# Substitutions in a minibinder against an Amygdaloideae S-protein homolog

The target was an S-protein homolog from Amygdaloideae, possibly a single domain of it.

Target sequence: MLLLLVVHMTTLVESSNPPKKITVRITNTLEDNLDLTVHCKSKDDDLGEHLLHPGETYEFRFGRNFFQSSTLFFCGFRWPGDPKLHYFDIYSQKRDECSKCFWTVKKVGPCLYGQCFLWHDS

Starting binder sequence: NLEKEFDRLFKQYYKLLSDSDQEEFKHIYYKYESRRFRRRAAGDDDEDDEDKALLAKMRAIAAKAQQ

Folding the sequences together gives this model.
């Protein structure tokens, strides 16, 4: 009697590494304990308005686009007592190398790991 | 309404542009949004000839991307 031993090799290899996730976090560190309103968009997504009380954060995550090298998220920032809507490119694939992009926001501009930037057209 | 047209142009053309044209797209978009914010804060939602001129500039840049 012939015994048929079937060796099941795993025929499905999880061959794809998941895309690296980028986390953008925005923390309200405005002077004078002001509320911060943030509205972020990309070409494909409108992430809506978010009100941040002092010390609060807003974060969002996305996968690195291996098929496109031009990922951009940009945000408008506003707070009481300033009539201007301040814009900043909060994530630009051309500029940023972080995977945990944790911004702290001051009136003069947003800061990442101790480096501060000016608002767009400031 | 002009807001939807600005958003449509950005969505459709931004990634097709040269680096300098991308910067100009952003400049125009941010300027339009800042103007809209100020109008709404003042209780006025009427777009004017400057807003239409900004849109025309954005359309001209988009037309270059199709060449």
């Amino acid at each position: 009697m012939l015994l048929l031993l079937v060796v099941h090799m795993t025929t499905l290899v999880e061959s794809s590494n998941p895309p690296k996730k980028i986390t953008v976090r925005i923390t309200n560190t405005l002077e004078d304990n002001l509320d911060l309103t943030v509205h972020c968009k990309s070409k494909d997504d409108d992430l809506g308005e978010h009100l941040l009380h002092p010390g609060e954060t807003y974060e969002f995550r996305f996968g690195r686009n291996f098929f496109q090298s031009s990922t951009l998220f940009f945000c408008g920032f506003r707070w009481p007592g300033d009539p201007k809507l301040h814009y900043f490119d909060i994530y630009s694939q051309k500029r940023d190398e972080c995977s945990k992009c944790f911004w702290t926001v001051k009136k003069v501009g947003p800061c990442l790991y101790g480096q501060c930037f000016l608002w767009h057209d400031s | 309404n002009l807001e939807k047209e600005f958003d449509r142009l950005f969505k459709q053309y931004y990634k097709l542009l040269s680096d300098s044209d991308q910067e100009e797209f952003k400049h125009i978009y941010y300027k339009y949004e800042s103007r809209r914010f100020r109008r709404r804060a003042a209780g006025d939602d009427d777009e004017d000839d400057e807003d239409k001129a900004l849109l025309a500039k954005m359309r001209a840049i988009a037309a270059k991307a199709q060449q």

All structures, and every gain, loss or lack of change described here, were computed rather than measured.

## Helix 2 and the target's lysines

Tyr30Glu had a strongly negative predicted effect. In the starting design, the first incumbent, binder Tyr30 lay against target Phe74, Tyr87 and His120 and hydrogen-bonded to Asp89. The variant could not be placed reliably, probably because glutamate removed the ring and brought negative charge near Asp89.

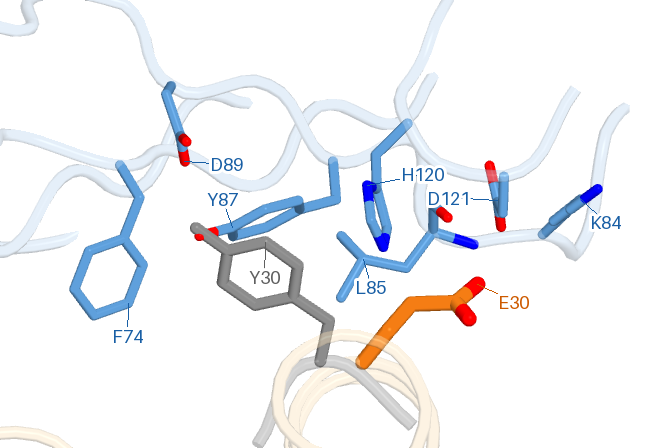
Tyr30Glu near Phe74, Tyr87, Asp89 and His120, with the old side chain gray, the new one orange and target residues blue. Here and below, any dashes link polar atoms that lie close in one sampled model; the text follows the consensus of the predictions, so the two can differ.

Lys11Arg + Lys15Glu + Asp19Tyr was predicted to bind worse. Both binder lysines had rested against target Lys43, and Asp19 had formed a salt bridge with target Lys94. Tyrosine cannot keep that bridge, but with three substitutions and an uncertain pose, the cause remained open.

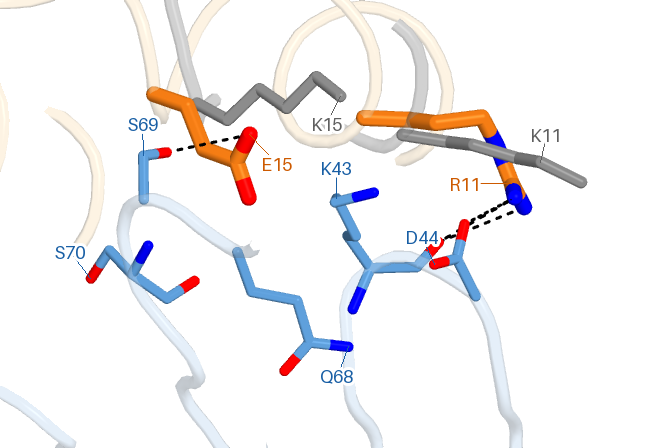
Lys15Glu and Lys11Arg near target Lys43, Asp44 and Ser70.

With Phe37Val, the modelled interface deteriorated. Phe37, on helix 2, had leaned on target Arg78 and Leu85. No dependable pose emerged, and the short valine may have been unable to reach them.

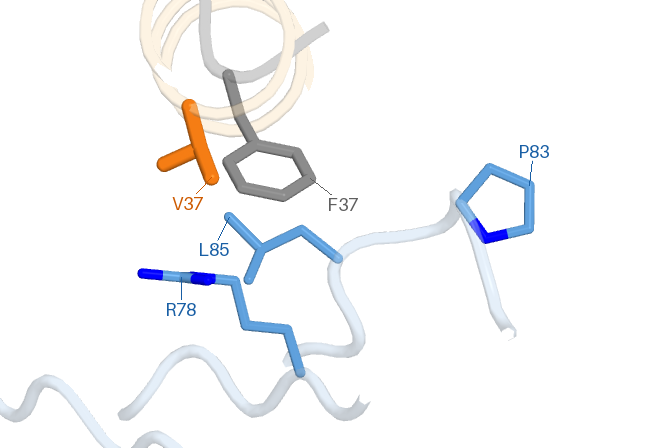
Phe37Val beside target Arg78, Pro83 and Leu85.

Phe37Glu was also predicted to be deleterious, and its placement was unresolved. Glutamate could in principle pair with target Arg78, so the two results suggested that this site valued a broad ring over a smaller hydrophobe or a complementary charge.

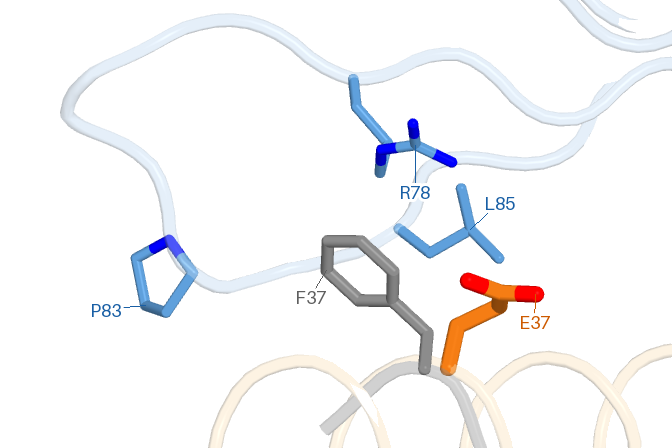
Phe37Glu beside target Arg78, Pro83 and Leu85.

The predicted effect of Gln22Glu was negative. Gln22, on helix 2, had hydrogen-bonded to target Lys94, and the variant gave no trustworthy pose. An acid might seem to suit a lysine, but binder Asp19 already paired with Lys94, and a second negative charge may have been unwelcome.

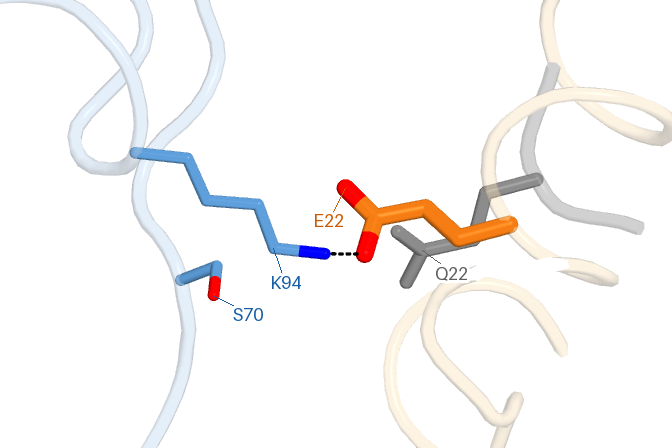
Gln22Glu near target Ser70 and Lys94.

Lys15Asp was predicted to bind far better and became the incumbent. Lys15, on helix 1, had held a positive charge close to target Lys43. Aspartate kept the contact, formed a salt bridge with Lys43 and hydrogen-bonded to target Ser70, although binder Lys11 lost its contact with Lys43. Turning repulsion into attraction was the likely source of the gain. The earlier variant containing Lys15Glu had carried two other substitutions, so it was no clean test of an acid here.

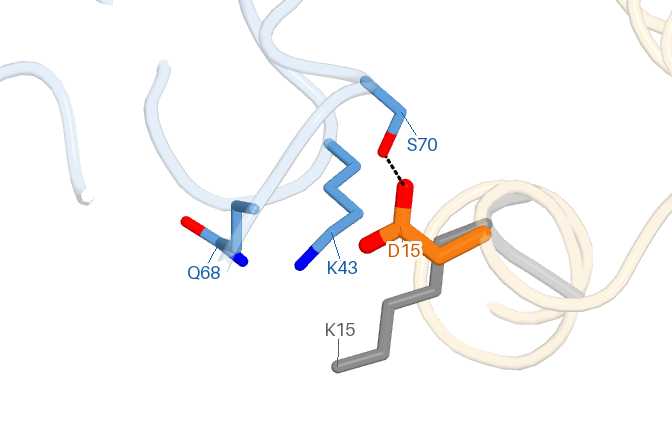
Lys15Asp among target Lys43, Gln68 and Ser70.

## The face around target Phe74 and Tyr87

The modelled interface deteriorated sharply with Tyr30Trp. Tryptophan kept target Phe74 and Tyr87 and reached Cys75, Gly76 and Leu85, but gave up His120 and the hydrogen bond to Asp89. Binder Glu33 also lost contact with Tyr87. The larger ring apparently could not replace tyrosine's particular shape and hydroxyl.

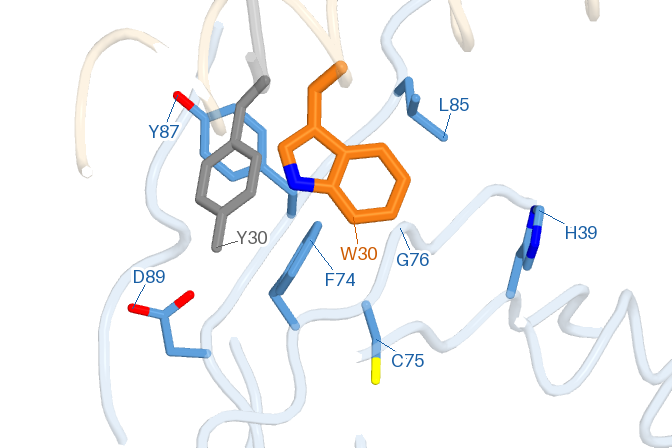
Tyr30Trp with target Phe74, Cys75, Gly76, Leu85, Tyr87 and Asp89.

Tyr30Lys was predicted to bind far worse, and its position on the target was uncertain. Lysine offered a charge complementary to target Asp89 but no ring for Phe74 and Tyr87. Together, the three replacements implied that the site needed both an aromatic surface and a well-placed hydrogen-bonding group.

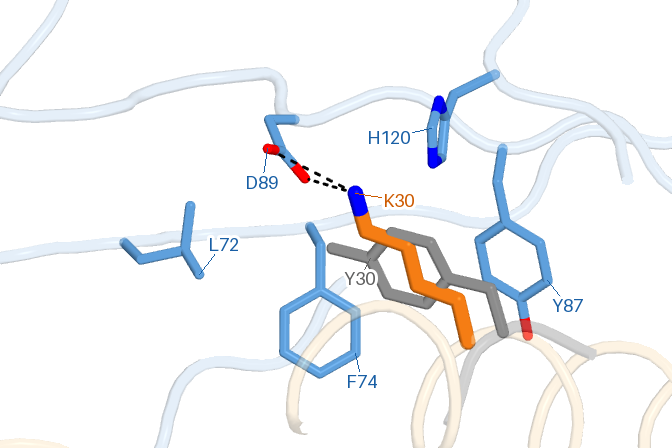
Tyr30Lys near target Phe74, Tyr87, Asp89 and His120.

Glu3Leu + Asp15Gly + Phe37Tyr had a negative predicted effect. Position 3 made no persistent target contact before or after. Tyr37 kept target Arg78 and Leu85 and added Lys84, while binder Glu33 gained a salt bridge to target Lys41. Gly15, however, only grazed Lys43 and lost the bonds to it and to Ser70. That loss, with glycine's poor helix propensity, plausibly outweighed the gains, though no substitution was isolated.

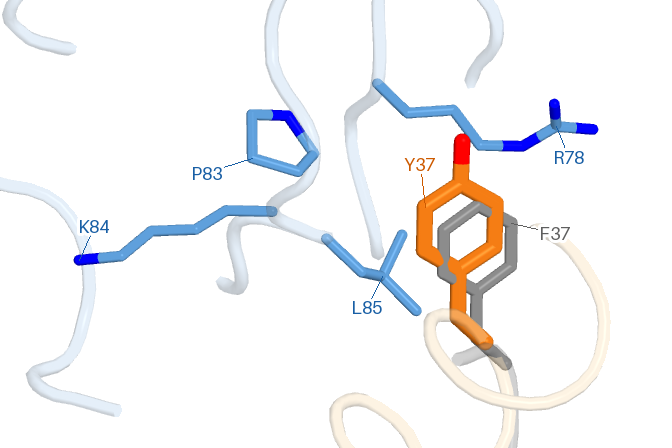
Phe37Tyr beside target Arg78, Lys84 and Leu85.

Tyr30Glu + Ser34Pro + Arg38Asn was predicted to be strongly deleterious, and no reliable complex was obtained. Ser34 had only brushed target Leu85 and Tyr87, and Arg38 had brushed Pro83. Proline may have disrupted helix 2, but Tyr30Glu alone had already produced a large loss in the starting design.

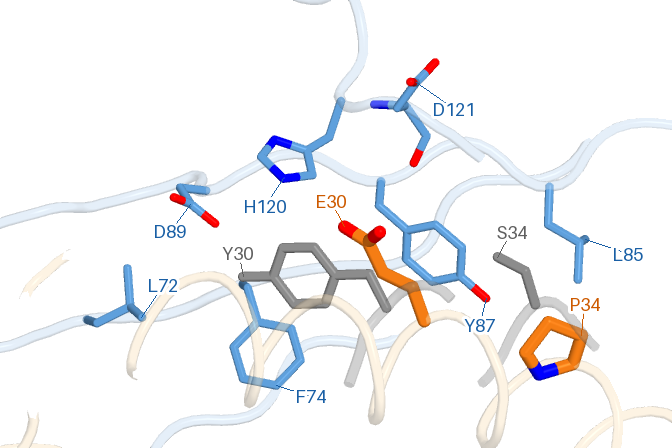
Tyr30Glu and Ser34Pro near target Phe74, Leu85, Tyr87 and Asp89.

For Glu3Arg + Tyr29Ile + Glu33Lys, the predicted effect was strongly negative, with no credible pose. Glu3 had lain outside the interface, Tyr29 had contacted target Phe74 and hydrogen-bonded to Lys41, and Glu33 had rested on Tyr87. Isoleucine lacks the ring and hydroxyl, and Lys33 may have repelled Lys41, but these effects could not be separated.

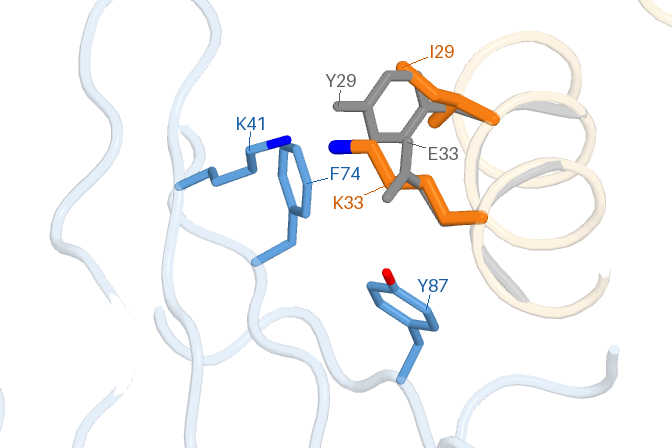
Glu33Lys and Tyr29Ile laid onto the incumbent's pose, with target Lys41, Phe74 and Tyr87.

Phe10Tyr + Lys11Asn + Tyr29Asn was likewise predicted to bind far worse and could not be placed with confidence. Phe10, on helix 1, had nestled against target Lys43, Leu72 and Phe74, whereas Lys11 had only skimmed Lys43 and Asp44. An added hydroxyl may have suited that largely nonpolar site poorly. Both variants lacking Tyr29 suffered large losses, which suggested its importance without establishing it.

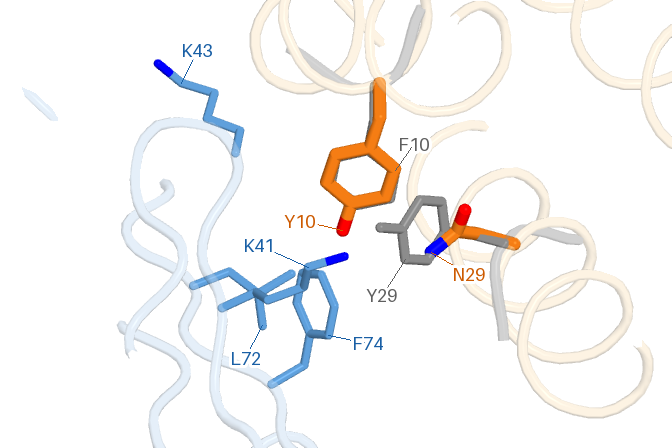
Phe10Tyr and Tyr29Asn laid onto the incumbent's pose, with target Lys41, Lys43, Leu72 and Phe74.

## The edge at target Pro83 to Leu85

The modelled interface improved with Glu33Gly + Ser34Gln + Ala62Gly, which became the incumbent. Gly33 retained only faint contact with target Tyr87 and Leu85. Gln34 reached further than serine, lying against target Lys84 and Leu85 and hydrogen-bonding to the Leu85 backbone. Position 62, on helix 3, stayed clear of the target. Binder Asp7 also gained a salt bridge to target Lys41, and Phe37 gained contact with Lys84. Glutamine's reach was a plausible explanation, but it was never tested alone.

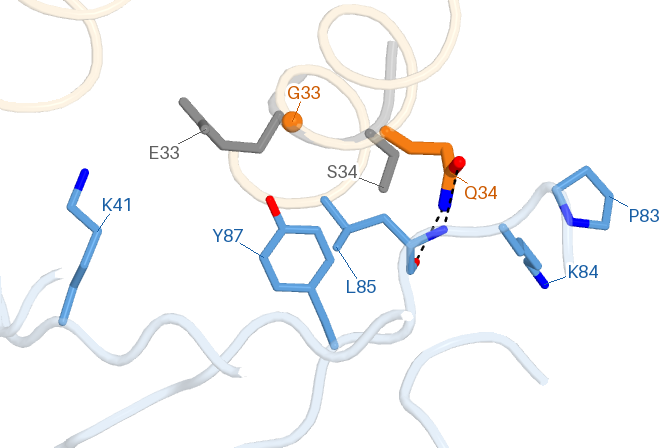
Ser34Gln and Glu33Gly near target Lys41, Lys84, Leu85 and Tyr87.

Arg38Glu was predicted to be neutral, so the incumbent stood. Arg38 had made glancing contact with target Pro83 and Lys84. Glutamate only grazed Pro83, while binder Gln34 gained contact with target Tyr87. The position was probably too peripheral for its charge to matter much.

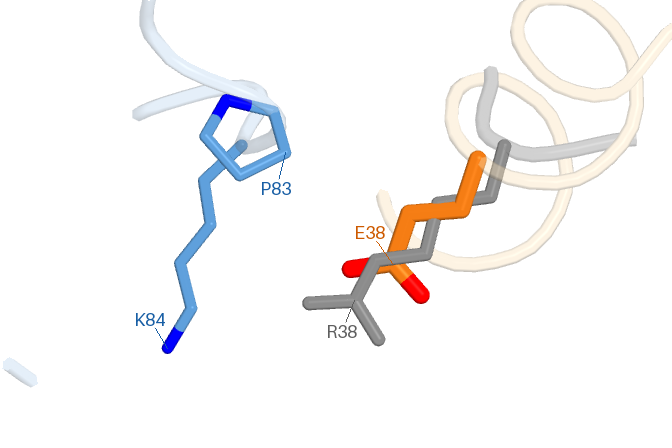
Arg38Glu beside target Pro83 and Lys84.

## The binder's loop and helix 1

Asp48Thr had a strongly negative predicted effect and left the binding mode unresolved. Asp48 sat in a binder loop and made no lasting target contact, so the contacts did not explain the result.

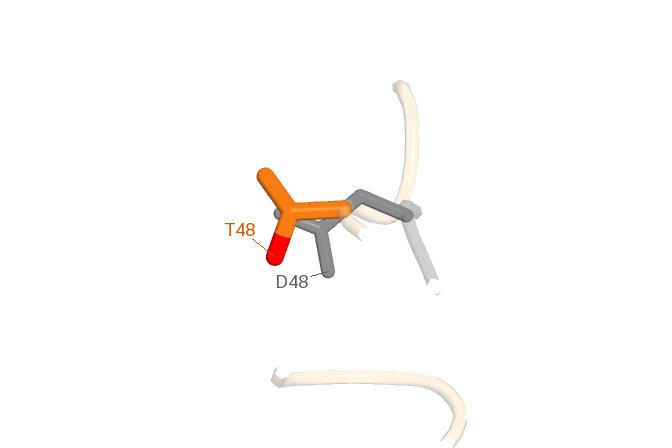
Asp48Thr laid onto the incumbent's pose, with no target residue close enough to draw.

With Asp46Glu, the modelled interface deteriorated greatly. Neither side chain at this loop position engaged the target, yet the pose shifted and binder Lys11 lost a salt bridge it made with target Asp44 in the incumbent. Why so conservative a substitution moved the binder was unclear.

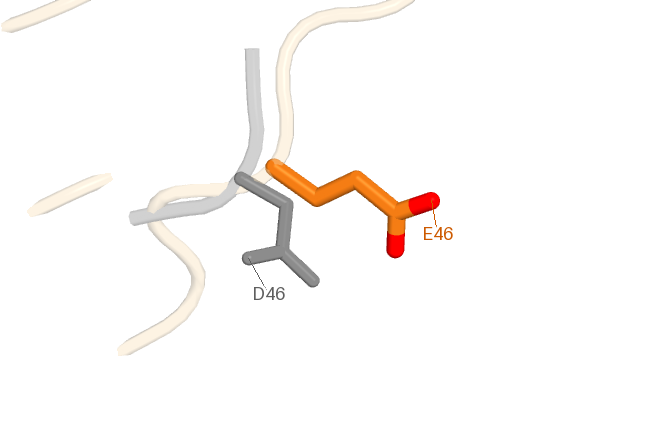
Asp46Glu with the old binder laid onto the new pose, and no target residue close enough to draw.

Asp7Asn + Asp15Asn + Asp19Met was predicted to bind far worse. The three aspartates had formed salt bridges with target Lys41, Lys43 and Lys94, respectively. Asn7 kept a hydrogen bond, Asn15 kept only packing, and Met19 scarcely reached its lysine. The bridge from binder Lys11 to target Asp44 also disappeared. Since asparagine nearly matches aspartate in shape, the result pointed to the charges collectively, without ranking them.

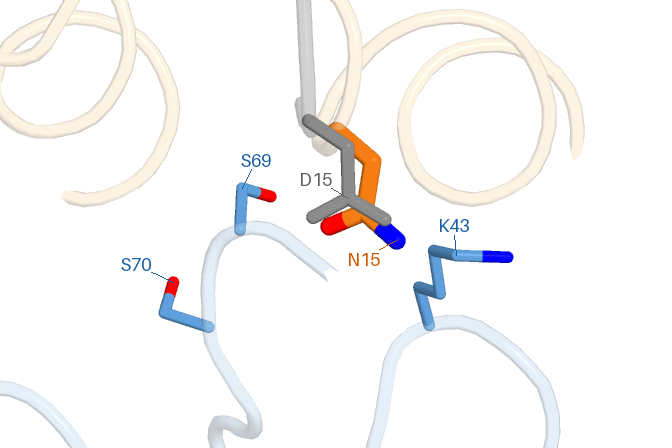
Asp15Asn near target Lys43, Ser69 and Ser70.

Arg8Ala + Asp46Glu + Met58Phe was predicted to be neutral and was not carried forward. These positions, in helix 1, the loop and helix 3, had no stable target contact before or after, although binder Phe10 lost contact with target Leu72. The large penalty of Asp46Glu alone did not recur. Either the other substitutions compensated or that earlier prediction was fragile.

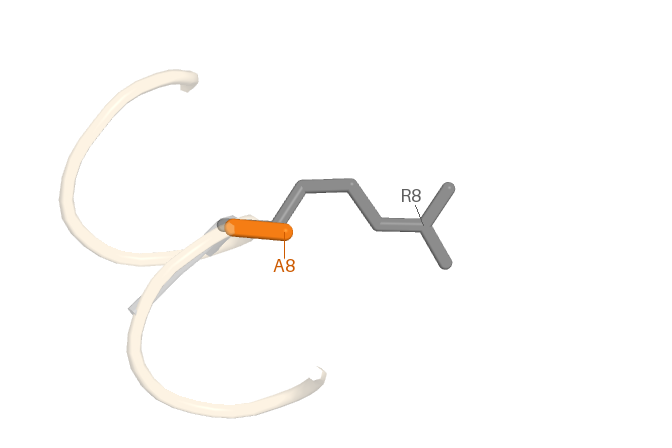
Arg8Ala, with no target residue close enough to draw.

## What the predictions favored

The best design carried Lys15Asp + Glu33Gly + Ser34Gln + Ala62Gly. It was predicted to bind far better than the start, with a confidently modelled interface.

Final binder sequence: NLEKEFDRLFKQYYDLLSDSDQEEFKHIYYKYGQRRFRRRAAGDDDEDDEDKALLAKMRAIGAKAQQ

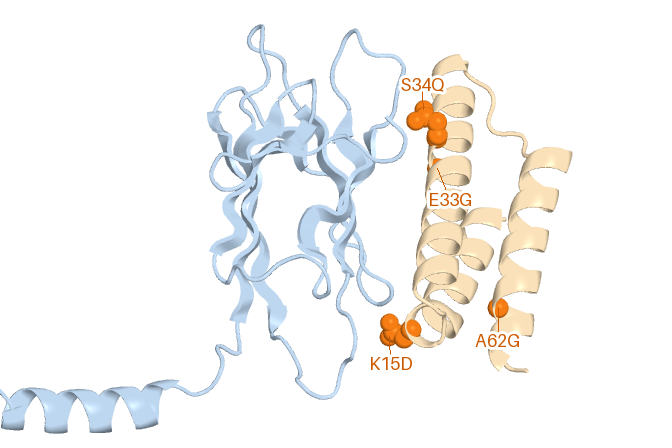
The final complex, with the target pale blue, the binder pale orange and side chains that differ from the start as orange spheres.

The predictions favored an aromatic core, above all binder Tyr30, with its ring against target Phe74, Tyr87 and His120 and a hydrogen bond to Asp89. Phenylalanine at 37 covered target Arg78, Lys84 and Leu85. Binder Phe10 and Tyr29 also met Phe74, though they were varied only in combinations.

Around that core, the models favored acids at binder positions 7, 15 and 19, facing target Lys41, Lys43 and Lys94, with the clearest evidence for Asp15. Neutral glutamine was preferred to glutamate at 22, and glutamine at 34 reached the target's Leu85 backbone. Binder Tyr14 against target Leu72, Lys26 paired with Asp89 and His27 bonded to Asp121 were present but untested.

The predictions argued against replacing Tyr30, even with a larger ring, removing the ring at 37, placing lysine at 15 opposite target Lys43, or neutralizing the three aspartates together. Position 38 tolerated a charge reversal, whereas the loop aspartates at 46 and 48 warranted caution despite their distance from the target.